The binder covers a mostly helical patch on a poly(3-hydroxyalkanoate) depolymerase from Chitinophaga, where nonpolar side chains lie alongside charged ones and short stretches of loop. The target chain shown may be one domain of the enzyme, and its partner is a 78-residue minibinder.

Target sequence: MIRELPVIKCLVFMTTTEIFRLLVINLSEIIPYAGDKEIDRSDMLSPLGADSIGRAILIEKTLEDLHLNVPRPEFHSATNLGELADLFYERYTATHTITVT

Starting binder: GGDFSDEELIELLKKVQNSNMSNKSKEGIVYFMIENVLGPEGELPASELYDMFASNPKYRKDPMLFLIEQLEKRIARQ

The two are predicted to dock like this:
């Protein structure tokens, strides 16, 4: 019997794959040249035109889309889109942790 | 890596200006640009850029306009 089922009520419905797809959508909307390329998880942000300012815009948009209130510097360690998606997933799940007793 | 010219940055910021991003998120981008681009690369310290941004109510309605104007001024000085 779970009496405290919704200690954290946010439904965790985003997977790392879905967050990656969101990142690609946001990247393509912000940096038009990125939309013309096949983008996968191993792609580095700089070659896609996502330098420091492009990265900041991408992260800010994605934070807003995921309703996350997390400082942008926590995403600085990501070197490619896959790592960035994994960091977003970690922060997203940490914010929306489901506790099972 | 990918170095944007000031002209290319303006085009990027115009896309953000016309996007559905909230003004709060747009203001976050302004603060990032002041700290990492406009302050370090310009003649004015970040504190003066913050004051300029904060003092004019037009930037409350259109935060990206501040950045676009600053970059246009940089281009005009070249």
């Amino acid at each position: 019997m779970i009496r405290e089922l919704p200690v954290i009520k946010c439904l965790v419905f985003m997977t790392t794959t879905e967050i990656f797809r969101l990142l690609v959508i946001n990247l393509s909307e912000i940096i038009p040249y990125a939309g013309d390329k096949e983008i996968d998880r191993s792609d580095m942000l700089s070659p896609l035109g996502a330098d420091s300012i492009g990265r900041a815009i991408l992260i800010e948009k994605t934070l807003e889309d995921l309703h996350l209130n997390v400082p942008r510097p926590e995403f600085h360690s990501a070197t490619n889109l896959g790592e960035l998606a994994d960091l977003f997933y970690e922060r997203y799940t940490a914010t929306h942790t489901i506790t099972v007793t | 890596g990918g170095d944007f010219s000031d002209e290319e940055l303006i085009e990027l910021l115009k896309k953000v200006q016309n996007s559905n991003m909230s003004n709060k998120s747009k203001e976050g981008i302004v603060y990032f640009m002041i700290e990492n681009v406009l302050g370090p690369e310009g003649e004015l310290p970040a504190s003066e850029l913050y004051d300029m941004f904060a003092s004019n109510p037009k930037y409350r309605k259109d935060p990206m306009l501040f950045l676009i104007e600053q970059l246009e001024k940089r281009i005009a000085r070249q």

Every structure and every effect on binding described here comes from computation, not experiment. Each round changes the binder and compares it with the parent sequence, the best design so far.

## Round 1

Problem: What does Ser55Lys, in the binder's third helix, do?

Solution: Predicted binding stays about the same. Neither serine nor lysine makes a lasting contact with the target, so the added charge probably has nothing to act on.

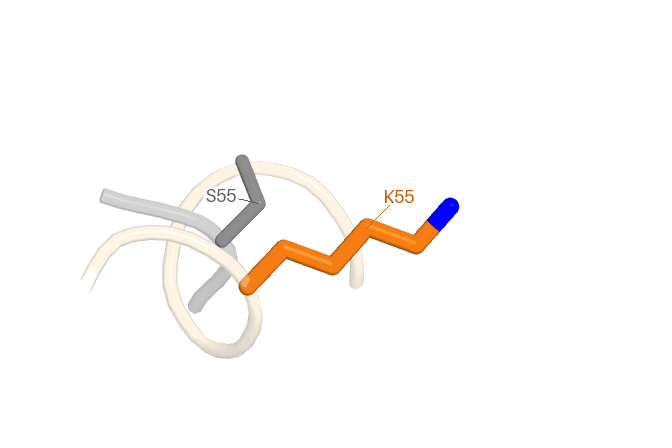
Ser55Lys, with the old side chain in gray and the new in orange; target residues, blue in these close-ups, are too distant to appear here. Each close-up shows one of several predicted models, with close polar atoms joined by dashes; the text goes by what most predictions agree on, which may be fewer bonds.

## Round 2

Problem: How does the binder respond to Met21Glu, in the loop between its first two helices?

Solution: The variant is expected to be a much weaker binder. Met21 lies against target Glu60 and Lys61, whereas the glutamate variant cannot be placed reliably. Methionine can cover the hydrocarbon stems of those charged residues; glutamate probably does so poorly and may be repelled by Glu60.

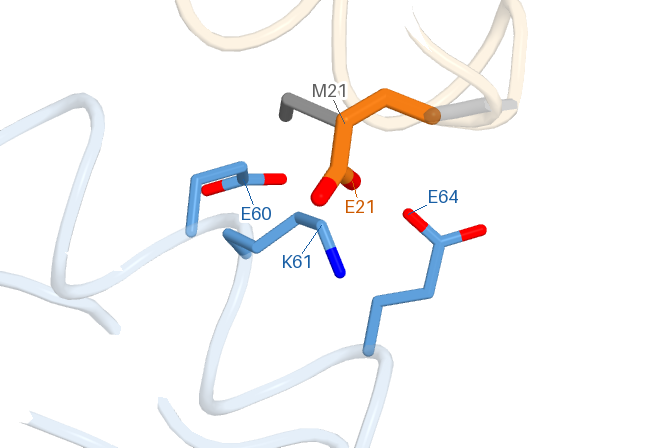
Met21Glu laid onto the parent's pose, with target Glu60, Lys61 and Glu64.

## Round 3

Problem: What follows from Phe4Tyr + Leu12Lys, in the binder's opening loop and first helix?

Solution: The pair is predicted to destabilize the complex. Phe4 only grazes the target, while Tyr4 rests on target Gly49 and hydrogen-bonds to its backbone. Lys12 bonds to the backbone of target Ile30 but gives up leucine's packing against Ile30 and Ile57. Binder Ile29 also gains contact with target Ala56. Putting a charge among isoleucines is a plausible cost, though this round alone cannot separate the changes.

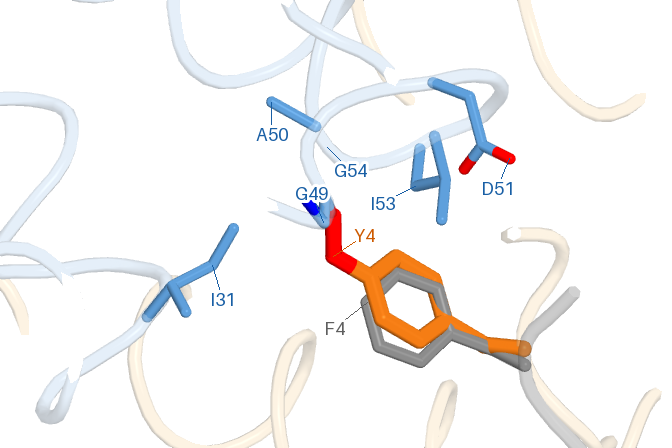
Phe4Tyr, with target Ile31, Gly49, Asp51 and Ile53.

## Round 4

Problem: How does Ile29Lys, in the binder's second helix, fare?

Solution: A far weaker binder is expected. Binder Ile29 nestles against target Ile57 and Glu60, and with lysine no dependable arrangement emerges. Although lysine could in principle pair with Glu60, the site seems to need compact nonpolar packing more.

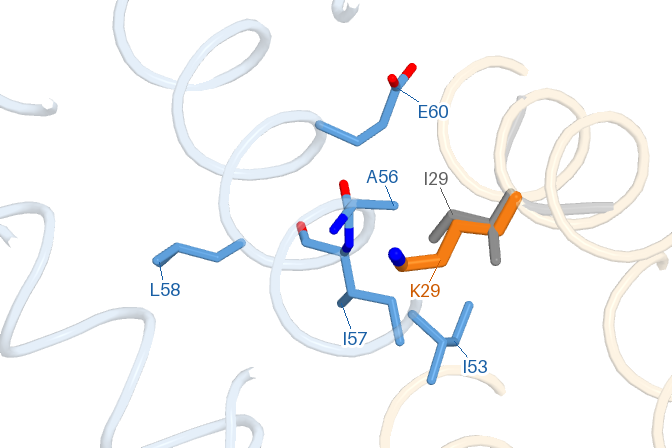
Ile29Lys laid onto the parent's pose, with target Ala56, Ile57 and Glu60.

## Round 5

Problem: What happens with Met21His in the binder's connecting loop?

Solution: This change is predicted to destabilize the complex. Histidine keeps the contact with target Lys61 but loses Glu60. Hydrogen bonds also disappear between binder Ser25 and target Glu64, and between the binder's Gly28 backbone and target Arg72. A rigid, polar ring may fit less well than flexible methionine, shifting the neighboring helix.

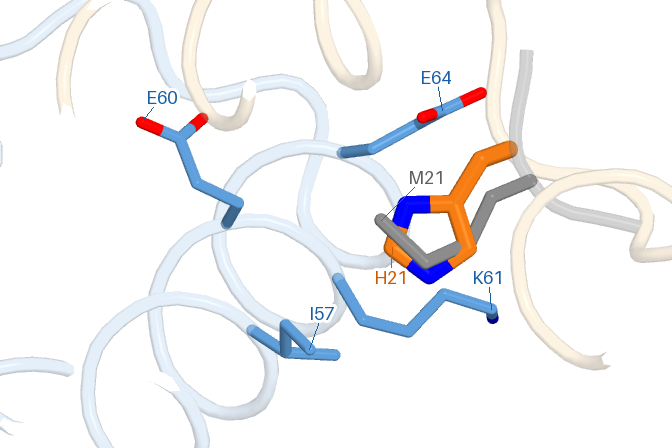
Met21His, with target Ile57, Glu60, Lys61 and Glu64.

## Round 6

Problem: What is the effect of Leu12Phe, in the binder's first helix?

Solution: It is predicted to destabilize the complex severely. Leu12 fits against target Ile30 and Ile57, but the phenylalanine variant has no trustworthy placement. Both side chains are hydrophobic, so shape probably matters too, with the broad ring crowding a space that suits leucine.

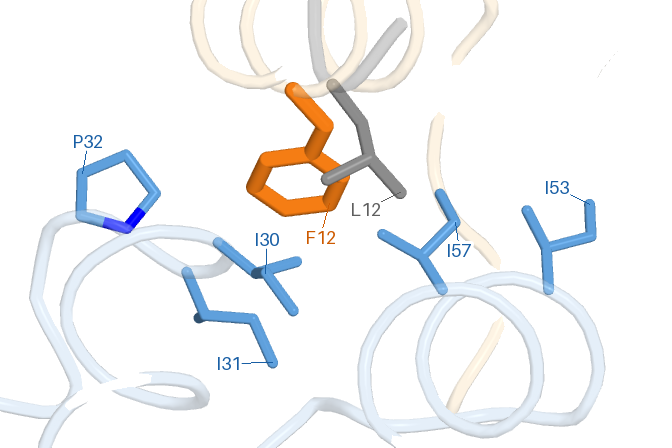
Leu12Phe, with target Ile30, Ile31, Ile53 and Ile57.

## Round 7

Problem: Where does Leu12Pro + Lys24Gly, in the first and second helices, leave the binder?

Solution: The result is expected to be a weaker binder. Pro12 only brushes target Ile30 and no longer reaches Ile57. Position 24 has no persistent target contact before or after, yet binder Gly28 and Phe32 both lose their hold on target Arg72. Proline and glycine each tend to unsettle helices, so either could add to the cost of the lost leucine packing.

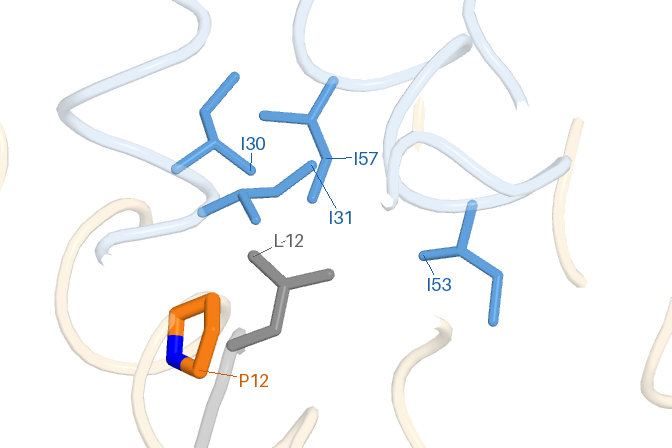
Leu12Pro, with target Ile30, Ile31, Ile53 and Ile57.

## Round 8

Problem: What comes of Lys15Gln + Ser22Ala, in the binder's first helix and the loop after it?

Solution: The variant is expected to bind about as well as the parent sequence. Gln15, like the lysine, only skims target Glu29 and Ile30. Ala22 loses serine's side-chain hydrogen bond to target Glu64 but keeps the backbone one. The serine hydroxyl therefore looks dispensable, unless the other change offsets its loss.

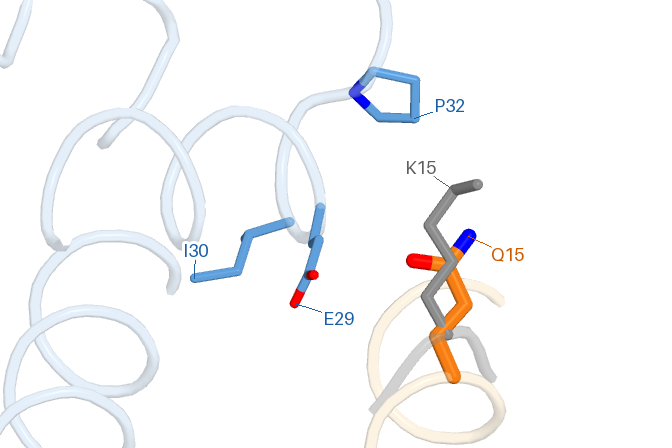
Lys15Gln, with target Glu29, Ile30 and Pro32.

## Round 9

Problem: How does the binder's second helix take Ile29Thr + Phe32Val?

Solution: Together they are predicted to destabilize the complex greatly, and the binder's position becomes uncertain. In the parent sequence, Ile29 meets target Ile57 and Glu60, while Phe32 spreads across target Ser52, Ile53, Ala56 and Arg72. Both replacements are smaller and threonine is more polar, so much nonpolar coverage is probably lost. Each change's share is unknown.

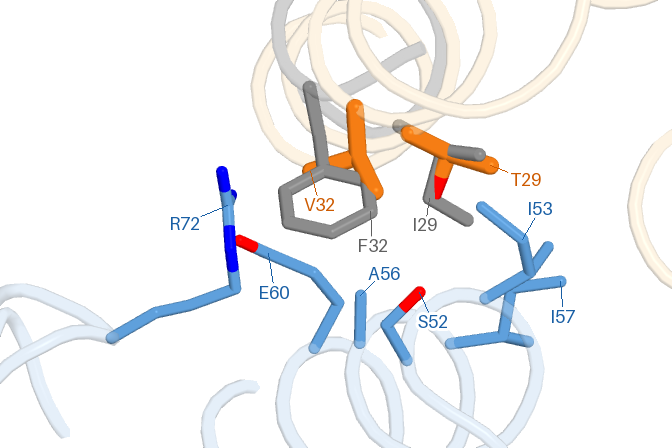
Ile29Thr + Phe32Val, with target Ser52, Ile53, Ala56, Ile57, Glu60 and Arg72.

## Round 10

Problem: What does Glu27Arg + Met33Tyr do in that same helix?

Solution: The pair is predicted to leave the complex about as stable as before. Position 27 makes no sustained target contact with either charge. Tyr33 leans on target Ile53 as methionine does, which suggests there is room here for a different side chain with a nonpolar face.

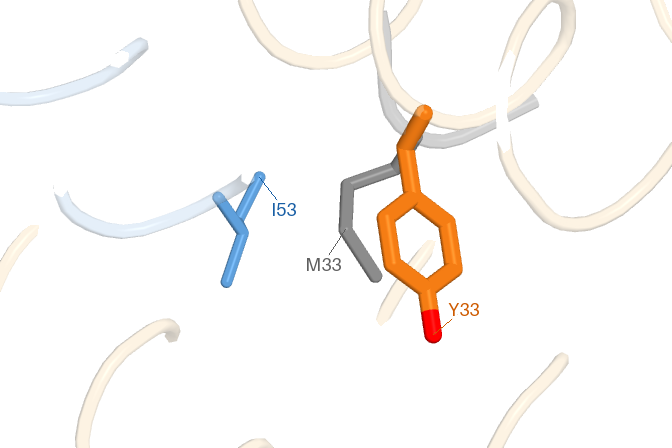
Met33Tyr, with target Ile53.

## Round 11

Problem: What does Phe4Tyr do alone, in the binder's opening loop?

Solution: This variant is expected to be a stronger binder, and it becomes the parent sequence. Phe4 makes only glancing contact with target Gly49, Asp51 and Ile53. Tyr4 hydrogen-bonds to the Gly49 backbone and settles against Ile53, so the added hydroxyl plausibly anchors a loosely held ring. The result also points to Leu12Lys as the liability in round 3.

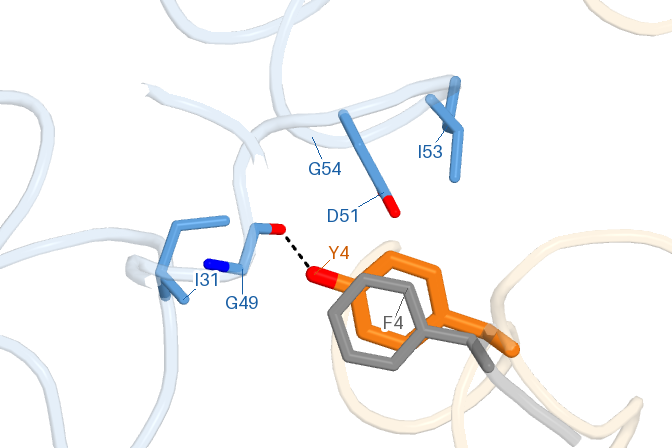
Phe4Tyr, with target Gly49, Asp51, Ile53 and Gly54.

## Round 12

Problem: What results from Ile29Tyr + Met33Phe, a turn apart in the binder's second helix?

Solution: The pair is expected to make a much weaker binder, with no credible docked structure. The original residues contact target Ile57 and Glu60 from position 29, and Ile53 from position 33. Since position 33 accepts a ring in round 10, crowding by Tyr29 is the likelier cause, although neither change is tested alone.

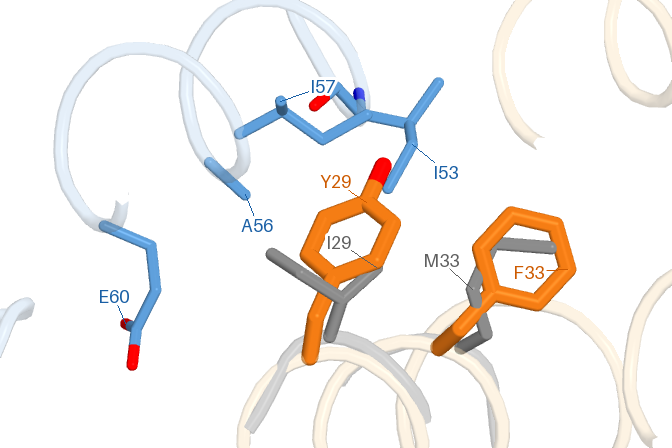
Ile29Tyr + Met33Phe laid onto the parent's pose, with target Ile53, Ala56, Ile57 and Glu60.

## Round 13

Problem: How does Glu11Asp + Phe32Tyr, in the binder's first and second helices, compare with the parent sequence?

Solution: Predicted stability is essentially unchanged. Neither acid at position 11 engages the target consistently. Tyr32 still covers target Ser52, Ile53 and Ala56 but loses Arg72, while binder Leu12 picks up target Ile31. Keeping an aromatic ring at position 32 seems to preserve most of the packing.

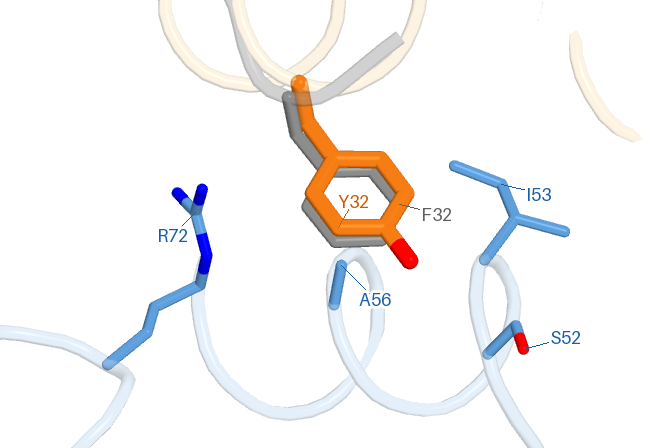
Phe32Tyr, with target Ser52, Ile53, Ala56 and Arg72.

## Round 14

Problem: What happens with Gly2Pro + Gly28Glu, in the binder's opening loop and second helix?

Solution: The pair is predicted to stabilize the complex, and both changes join Tyr4 in the parent sequence. Pro2 lightly touches target Ser46 and Gly49, where glycine has no regular contact. Gly28 just skirts target Glu60 and Arg72, whereas Glu28 presses against Glu60, and binder Ile29 gains target Ala56.

Neighboring negative charges would normally be unfavorable, so the contacts explain the gain only partly. Extra packing, a stiffer loop or a steadier helix may outweigh the repulsion, and neither change can take sole credit.

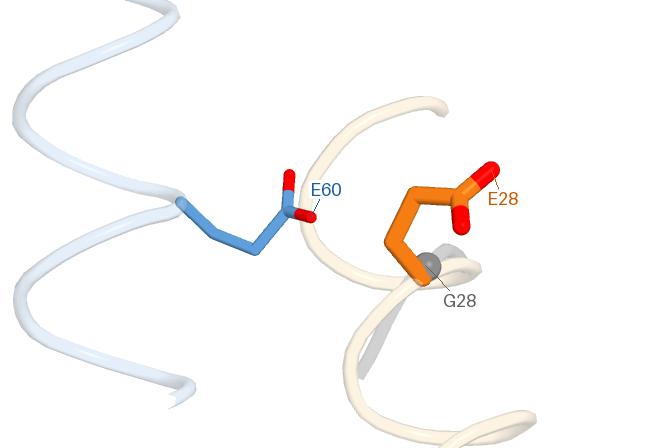
Gly28Glu, with target Glu60.

## Round 15

Problem: What is the effect of Tyr4Trp + Leu12Gln, in the binder's opening loop and first helix?

Solution: A large destabilization of the complex is predicted. Trp4 lies against target Ile30 and Gly54, giving up tyrosine's bond to Gly49 and its contact with Ile53. Gln12 bonds to the target's Ile30 backbone but loses the packing that leucine now has with Ile30, Ile31, Ile53 and Ile57. Binder Ile29 also slips off target Ala56. Either change may contribute, but as in round 3, a polar bond seems a poor trade for leucine's fit.

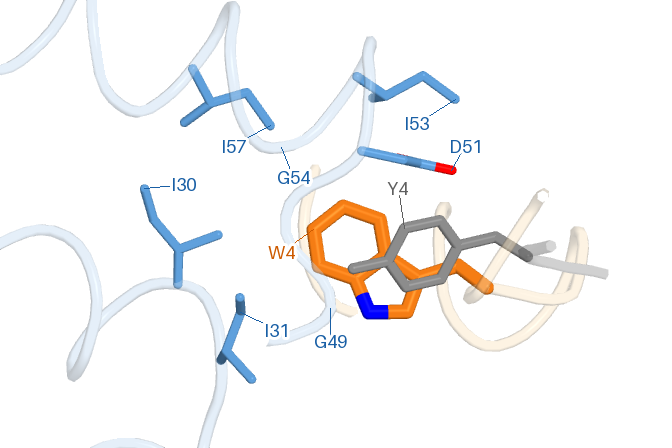
Tyr4Trp, with target Ile30, Gly49, Ile53 and Gly54.

## Round 16

Problem: How does Ile29Asn, in the binder's second helix, turn out?

Solution: The variant is expected to be a far weaker binder. Isoleucine here contacts target Ala56, Ile57 and Glu60, while asparagine leaves the binding geometry unresolved. Its amide would probably have to shed water without finding good hydrogen-bond partners in return.

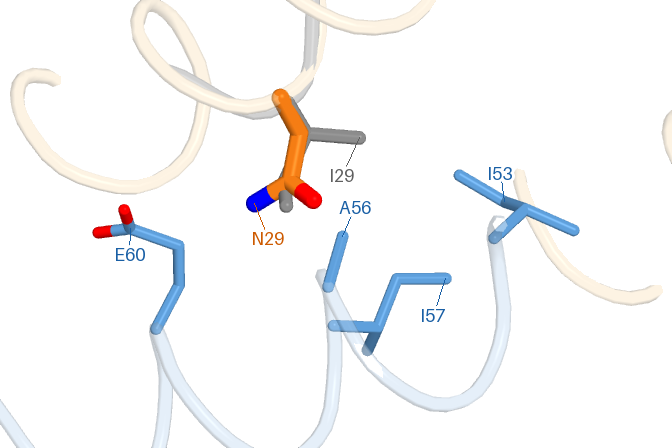
Ile29Asn laid onto the parent's pose, with target Ile53, Ala56, Ile57 and Glu60.

## Round 17

Problem: What follows from Leu12Phe + Ser22His, in the binder's first helix and connecting loop?

Solution: These changes are predicted to destabilize the complex sharply. The parent sequence sets Leu12 among the target's isoleucines and bonds Ser22 to target Glu64, but the variant cannot be positioned with confidence. Leu12Phe alone has a similar effect in round 6, so it could account for the loss, leaving the role of His22 unknown.

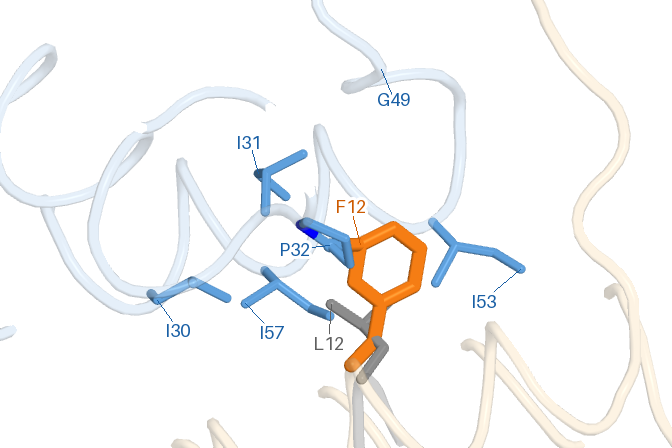
Leu12Phe, with target Ile30, Ile31, Ile53 and Ile57.

## Round 18

Problem: What does Ile29Gln do in the binder's second helix?

Solution: Once more, a much weaker binder is expected. Isoleucine's contacts with target Ala56, Ile57 and Glu60 give way to an uncertain placement. Every replacement tried here is more polar than isoleucine and differs in size or shape, suggesting that both its nonpolar character and its fit matter.

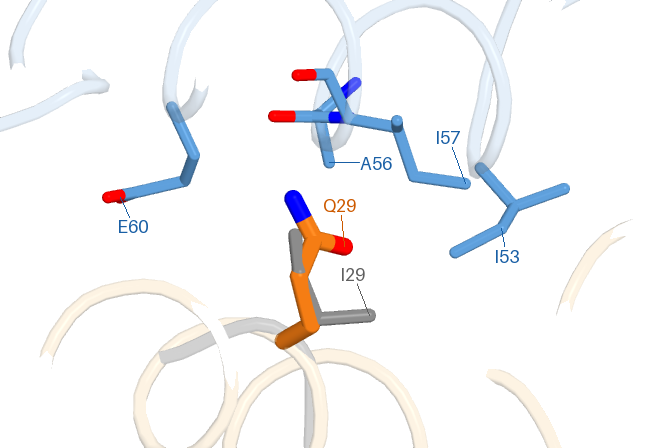
Ile29Gln laid onto the parent's pose, with target Ile53, Ala56, Ile57 and Glu60.

## What this target wants

The best design is that of round 14, carrying Gly2Pro + Phe4Tyr + Gly28Glu. It is expected to be a much stronger binder than the starting design, and its interface is modelled with confidence.

Final binder: GPDYSDEELIELLKKVQNSNMSNKSKEEIVYFMIENVLGPEGELPASELYDMFASNPKYRKDPMLFLIEQLEKRIARQ

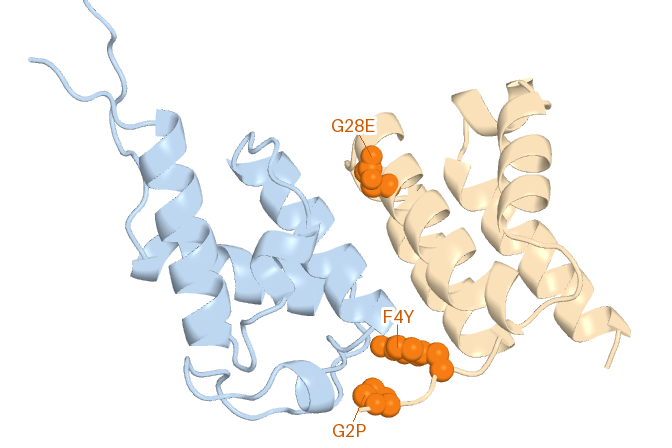
The final complex, with the target in pale blue, the binder in pale orange and the side chains that differ from the start as orange spheres.

The predictions favor a closely fitted nonpolar core over target Ile30, Ile31, Ile53, Ala56 and Ile57. Binder Leu12 and Ile29 appear central, both calling for branched aliphatic side chains, with Val16 adding contact to target Ile57. Binder position 32 appears to suit an aromatic ring, phenylalanine or tyrosine, while position 33 accepts methionine or tyrosine against target Ile53.

At the edges, the predictions favor binder Tyr4 for its hydrogen bond to the target's Gly49 backbone, and flexible, nonpolar Met21 across target Glu60 and Lys61. Binder Ser22 and Ser25 bond to target Glu64, although the Ser22 hydroxyl seems optional. Pro2 and Glu28 are supported only as a pair. The changes tried at binder positions 11, 15, 27 and 55 come with little predicted difference.

The predictions argue against charged, polar or bulky aromatic residues at binder positions 12 and 29, proline at 12, glutamate or histidine at 21, and shrinking 29 and 32 together. On this surface, new hydrogen bonds look useful when the nonpolar packing stays intact.